A nanobody against a bacterial DUF1871 protein

The surface this nanobody covers is a patchwork of loops and short stretches of helix on a bacterial DUF1871 domain-containing protein, with exposed hydrophobic side chains lying among acidic ones.

Target sequence: MSSNIDSDFYTLVREALHKKWDPIGVCAYSEEMGEYDGYLPNLCRILKEDGSEDQVFNFLWTAETDSMGLSGDVQATREFSRWLVSLKR

Starting nanobody sequence: QVQLVESGGGSVQAGGSLRLSCAASGSVSSIILMGWFRQAPGKEREGVAALRKGNGRTYYANSVKGRFTVSLDNAKNTVYLQMNSLKPEDTALYYCAALAMVSSGGGGERYYRYWGQGTQVTVSA

The two are predicted to dock like this:
């Protein structure tokens, strides 16, 4: 089906959304990942298409402030976006 | 800016029940998530159960699923932890916690977790 590289990257990003970004704060309470799974397809597409830090940030910021309805932590989401982009190297 | 006041801890035999309460005051509109952590002797503090304020969604540690229930009275800004079928391994100091969005001194906002003082739960065999 898909390559092992694509599956490993998808898993890495999924874990990072839960453990590293986690704007709702659920990681401390639940080992089950899945709260942020709805964002994975588009986020991974942006990353695979060599999306810039700004493109990743804008996507995640919209998820945080519009989809989740949070005020948003701009510094945390910017740092996470930068980290995600660095994974492509 | 958020104050948390806990009550309801105590001693009970295995199989028993207890209900913890935590009343929040202050900047309660900034609270995203309310819940409970616990710290048992010789272990690190761990999350137990939480409730998302806006939509009521709940989260539980695997060790307490089916036995503990977290709930919220929005009018009183009070979160409860109903603990049933208690086991000796549930013995711990239980802390109420609230995750809130706060203004940083630099003009941005950030997530910050507020803590209560803790209430002891002791379950004897």
């Amino acid at each position: 089906m898909s390559s092992n590289i694509d599956s490993d990257f998808y898993t890495l990003v999924r874990e990072a959304l839960h453990k590293k970004w986690d704007p709702i704060g659920v990681c401390a309470y639940s080992e089950e990942m899945g709260e942020y799974d709805g964002y994975l397809p588009n986020l991974c597409r942006i990353l695979k298409e060599d999306g810039s830090e700004d493109q990743v940030f804008n996507f995640l910021w919209t998820a945080e402030t519009d989809s989740m309805g949070l005020s948003g932590d701009v510094q945390a989401t910017r740092e996470f976006s930068r980290w995600l982009v660095s994974l492509k190297r | 800016q958020v104050q948390l006041v806990e009550s309801g801890g105590g001693s009970v035999q295995a199989g028993g029940s207890l209900r913890l309460s935590c009343a929040a005051s202050g900047s309660v509109s900034s609270i995203i998530l309310m819940g409970w952590f616990r710290q048992a002797p010789g272990k690190e503090r761990e999350g137990v159960a939480a409730l998302r304020k806006g939509n009521g969604r709940t989260y539980y540690a695997n060790s307490v699923k089916g036995r503990f229930t977290v709930s919220l009275d929005n009018a009183k800004n009070t979160v409860y932890l109903q603990m049933n079928s208690l086991k000796p391994e549930d013995t711990a100091l239980y802390y109420c916690a609230a995750l809130a969005m706060v203004s940083s001194g630099g003009g941005g906002e950030r997530y910050y977790r507020y803590w209560g003082q803790g209430t002891q739960v002791t379950v004897s065999a």

Numbering runs sequentially along each chain, with no antibody scheme. The binder's framework, CDR1 and CDR2 cover the target's I24 to E35 stretch and reach M68 and L70, while CDR3 meets target P23, E64 and S71 to D73. Every structure and binding outcome here is predicted, not measured. Each mutant is compared with the template, the best design so far.

After Y to N at position 111 and R to G at position 113, both in CDR3, the binder is predicted to hold the target far more loosely. No reliable pose emerges. Binder R113 only grazes the target, whereas Y111 lies against target P23 and D73 and hydrogen-bonds to E64, making the ring the likelier loss.

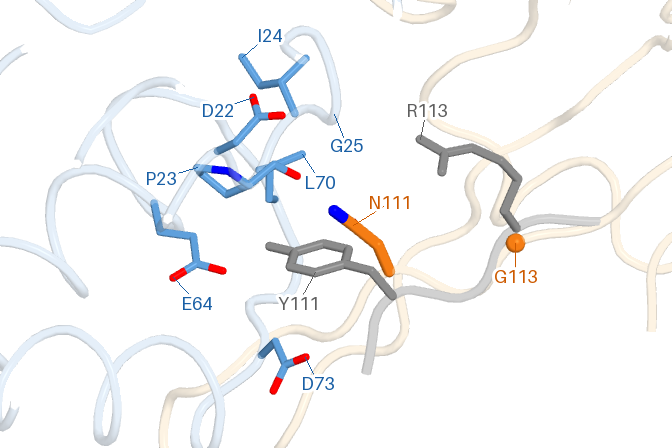
Y to N at 111 and R to G at 113, overlaid on the template's pose near target P23, E64 and D73, with old side chains gray, new ones orange and target residues blue. In every panel, a dashed line is a polar contact in that particular model; the text counts only contacts that most of the models share.

Upon R to K at position 52 in CDR2 and L to T at position 99 in CDR3, the modelled complex forms far less readily. Lysine still touches target I24 but lacks arginine's hydrogen bond to the M68 backbone, while position 99 stays marginal. The pose shifts, and binder Y111 loses its bond to target E64.

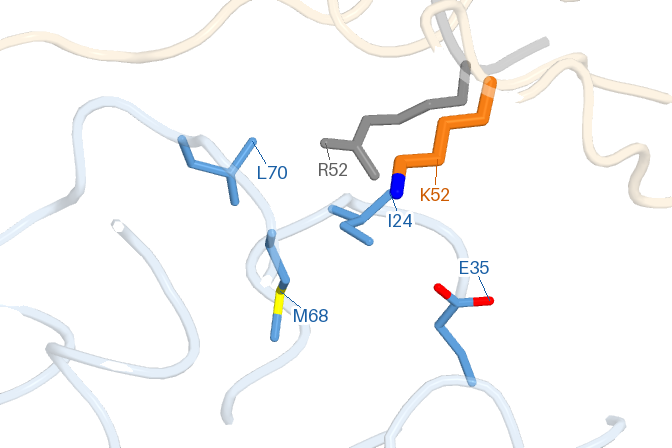
R to K at 52, beside target I24 and M68.

The mutant with A to I at position 50 in CDR2 and Y to M at position 111 is predicted to bind far worse. Its placement is uncertain. Isoleucine may crowd target Y29, where alanine fits, and methionine cannot reproduce tyrosine's hydrogen bond to target E64.

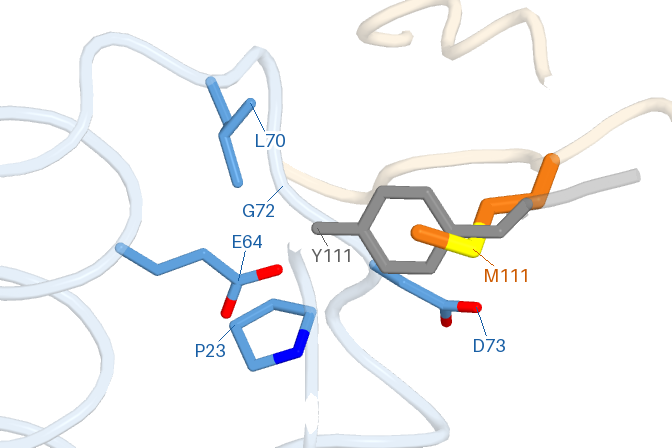
Y to M at 111, overlaid on the template's pose near target P23, E64 and D73.

With L to V at position 33 in CDR1 and R to K at position 57 in CDR2, the binder should bind far less avidly. The model finds no dependable pose. Lysine keeps the charge that pairs with target E35, so suspicion falls on valine, perhaps too short to replace leucine against target G25 and Y29.

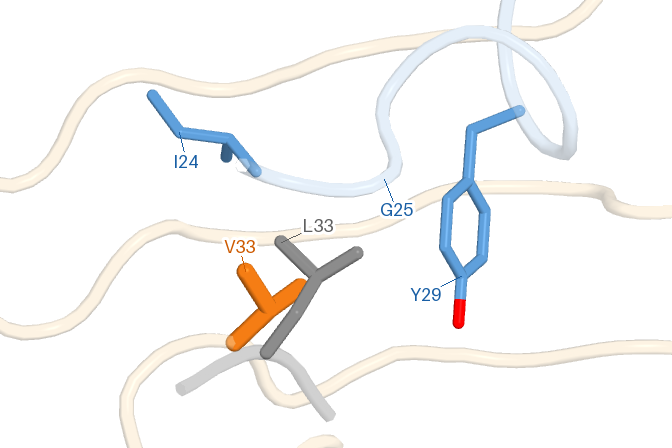
L to V at 33, beside target G25 and Y29.

Applied to the template, M to Y at position 101 and S to P at position 103, both in CDR3, favor binding in the prediction. Methionine touches target S71 and G72; tyrosine spans L70 to D73 and hydrogen-bonds to E64 and the P23 backbone. Binder Y111 gives up those last partners, and binder E109 gains a bond to target S71. Position 103 makes no lasting contact, though proline may stiffen the loop. This mutant becomes the template.

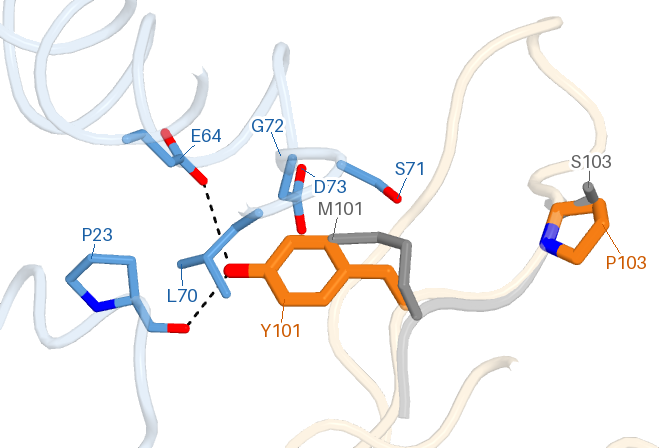
M to Y at 101 and S to P at 103, with target P23, E64 and L70 to D73.

Y to H at both positions 101 and 111 is predicted to reduce affinity. Binder H101 still covers target L70 to G72 but loses D73 and the hydrogen bonds to E64 and P23. Binder H111 picks up the P23 backbone, apparently without compensating.

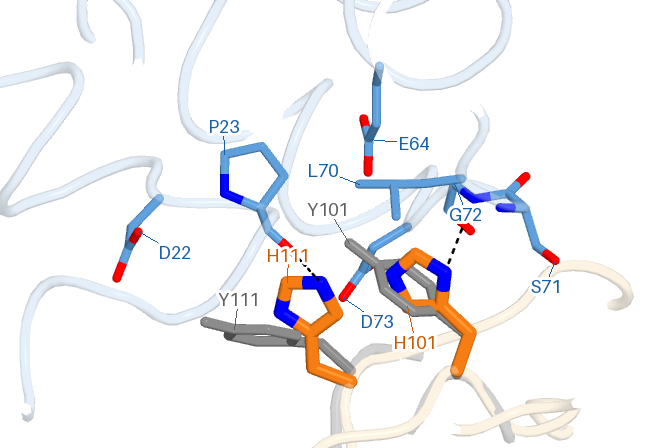
Y to H at 101 and 111, near target P23, E64 and D73.

After R to K at position 57 and Y to F at position 111, the modelled binder holds on about as tightly as the template. Lysine keeps the salt bridge to target E35. Phenylalanine rests on target P23 to G25 and retains the backbone hydrogen bond to D73, so the hydroxyl seems dispensable here. The template stays.

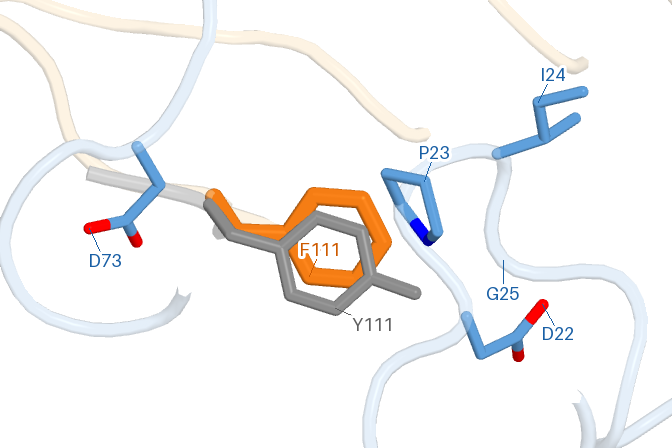
Y to F at 111, beside target P23, I24, G25 and D73.

Upon R to D at position 52 and Y to D at position 101, the complex is predicted to form far less readily. Binder D52 loses target I24 and M68 and brings negative charge close to E35. Binder D101 reaches only target S71. Repulsion and lost packing probably both contribute.

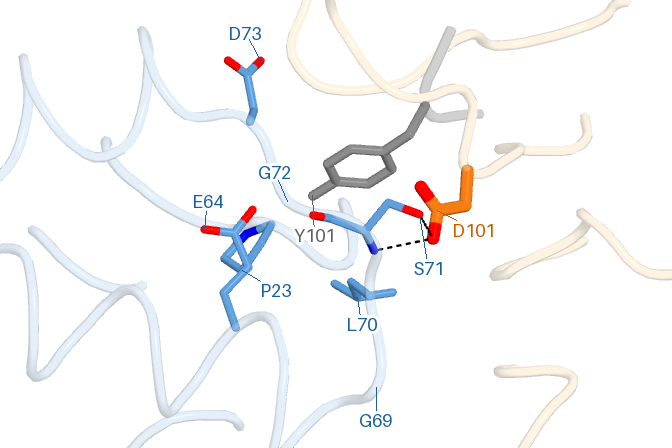
Y to D at 101, near target E64 and L70 to D73.

The mutant with A to P at position 50 and Y to M at position 111 is judged far worse in predicted binding. It has no trustworthy pose. Proline may distort the strand facing target Y29, and methionine removes the ring lying against target G25 and D73; their effects cannot be separated.

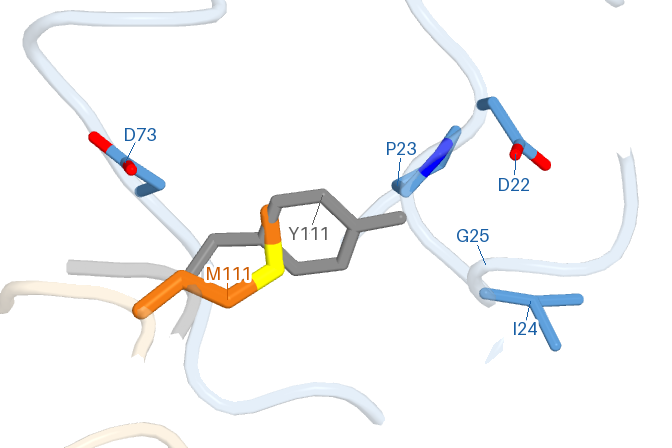
Y to M at 111, overlaid on the template's pose near target G25 and D73.

With Y to D at position 101 and E to R at position 109 in CDR3, the binder should bind less avidly. Aspartate trades tyrosine's broad contact for a hydrogen bond to target S71, while arginine gives up glutamate's bond there and merely brushes D73. Binder Y111 regains target E64 but loses its backbone bond to D73.

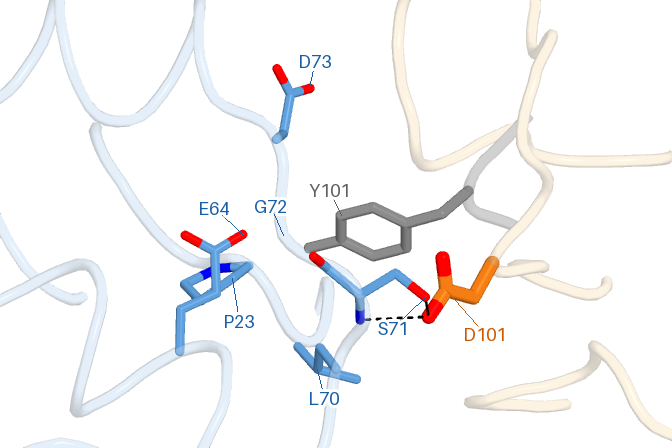
Y to D at 101, among target P23, E64 and S71.

Applied together, Y to W at position 59 in CDR2 and Y to V at position 101 strongly disfavor predicted binding. Tryptophan still lies against target V26 and E35 but lacks the hydrogen bond to E35. Valine touches only target S71, and binder I32 loses target I24 and L70.

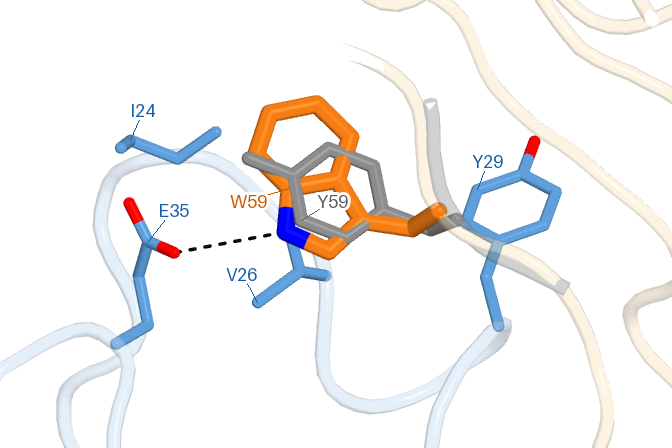
Y to W at 59, beside target V26 and E35.

E to Y at position 109 with Y to R at position 111 is predicted to enhance affinity. Binder R111 forms a salt bridge with target E64, hydrogen-bonds to the W21 backbone, rests against P23 and keeps the backbone bond to D73. Binder Y109 leans on target S71 in place of a hydrogen bond. Exchanging an acid for a base across the pair plausibly suits this acidic patch. This mutant becomes the template.

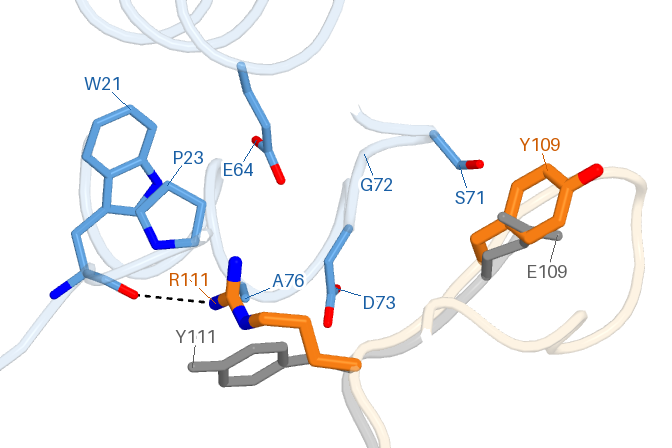
Y to R at 111 and E to Y at 109, with target W21, E64, S71 and D73.

After L to V at position 99 and Y to K at position 109, the binder is expected to hold on about as tightly as the template. Position 99 remains peripheral, lysine takes over the contact with target S71, and binder R110 gains a salt bridge to target D73. Neither substitution is kept.

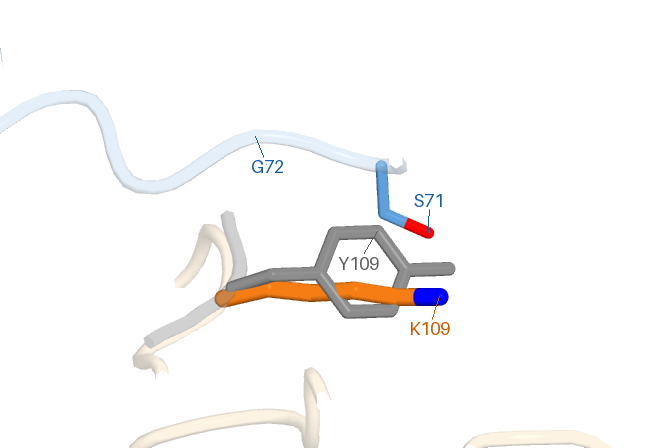
Y to K at 109, beside target S71 and G72.

Upon Y to D at position 59 and R to N at position 111, the modelled complex forms far less readily. No convincing pose remains. Aspartate puts an acid where tyrosine bonds to target E35, and asparagine lacks the length and charge for a salt bridge to target E64.

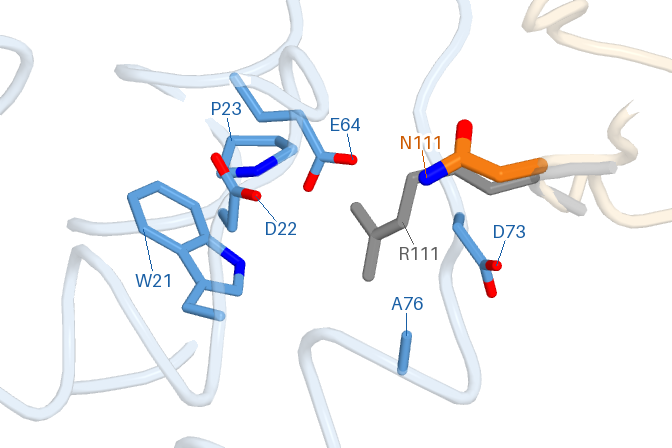
R to N at 111, overlaid on the template's pose near target W21, E64 and D73.

The mutant with Y to F at position 101 and R to I at position 113 is judged equivalent in predicted binding. Phenylalanine covers target L70 to D73 without tyrosine's hydrogen bonds, suggesting that the ring matters more than the hydroxyl. Position 113 loses only a glancing contact. The template stands.

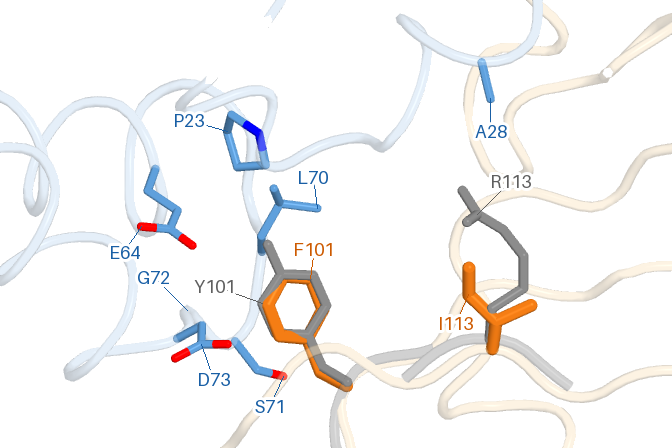
Y to F at 101 and R to I at 113, with target A28, E64 and L70 to D73.

With Y to P at position 109 and R to Y at position 111, the binder should bind far less avidly. Proline leaves target S71, and tyrosine touches only D73, losing W21, P23 and E64. New bonds from binder R110 to target D73 and Q75 do not make up for this. Since earlier templates carry Y111, proline may be distorting the loop.

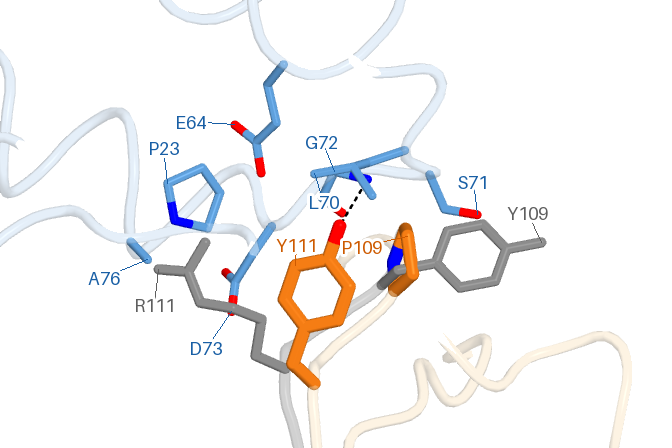
R to Y at 111 and Y to P at 109, near target E64, S71 and D73.

Applied to the template, R to H at position 111 and R to L at position 113 are predicted to be roughly binding-neutral. Histidine loses the salt bridge to target E64, but touches P23, bonds to its backbone and keeps the backbone bond to D73. Leucine makes no lasting contact. The salt bridge therefore seems optional, and the template is retained.

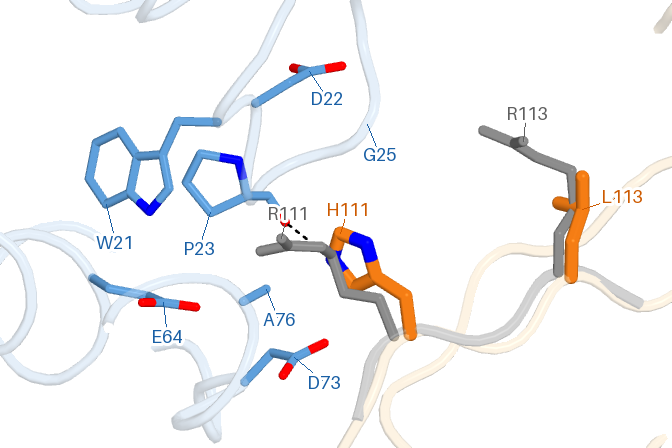
R to H at 111 and R to L at 113, with target W21, P23, E64 and D73.

The best design overall carries M to Y at position 101, S to P at position 103, E to Y at position 109 and Y to R at position 111. It is predicted to bind far better than the start, with a confidently modelled interface.

Final sequence: QVQLVESGGGSVQAGGSLRLSCAASGSVSSIILMGWFRQAPGKEREGVAALRKGNGRTYYANSVKGRFTVSLDNAKNTVYLQMNSLKPEDTALYYCAALAYVPSGGGGYRRYRYWGQGTQVTVSA

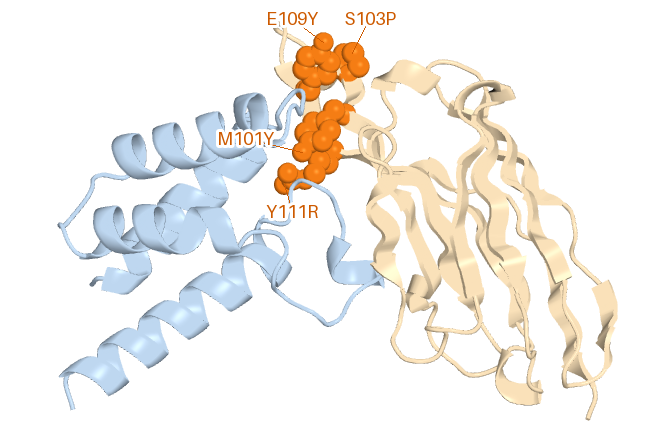
The final complex, with the target pale blue, the binder pale orange and side chains differing from the start as orange spheres.

What the predictions favor, allowing that substitutions always come in pairs, is a large aromatic, Y or F, at binder position 101, spread over target L70 to D73. Position 111 suits arginine or a ring near target P23, with its backbone bonded to D73. Position 57 accepts R or K opposite target E35, position 109 accepts Y or K, and position 113 is permissive.

The predictions also favor keeping binder L33 and a small A50 against target Y29, R52 reaching the target's M68 backbone, and Y59 bonded to target E35. They argue against acids at binder positions 52, 59 and 101, small side chains at 101, N or M at 111, and proline at 50 or 109.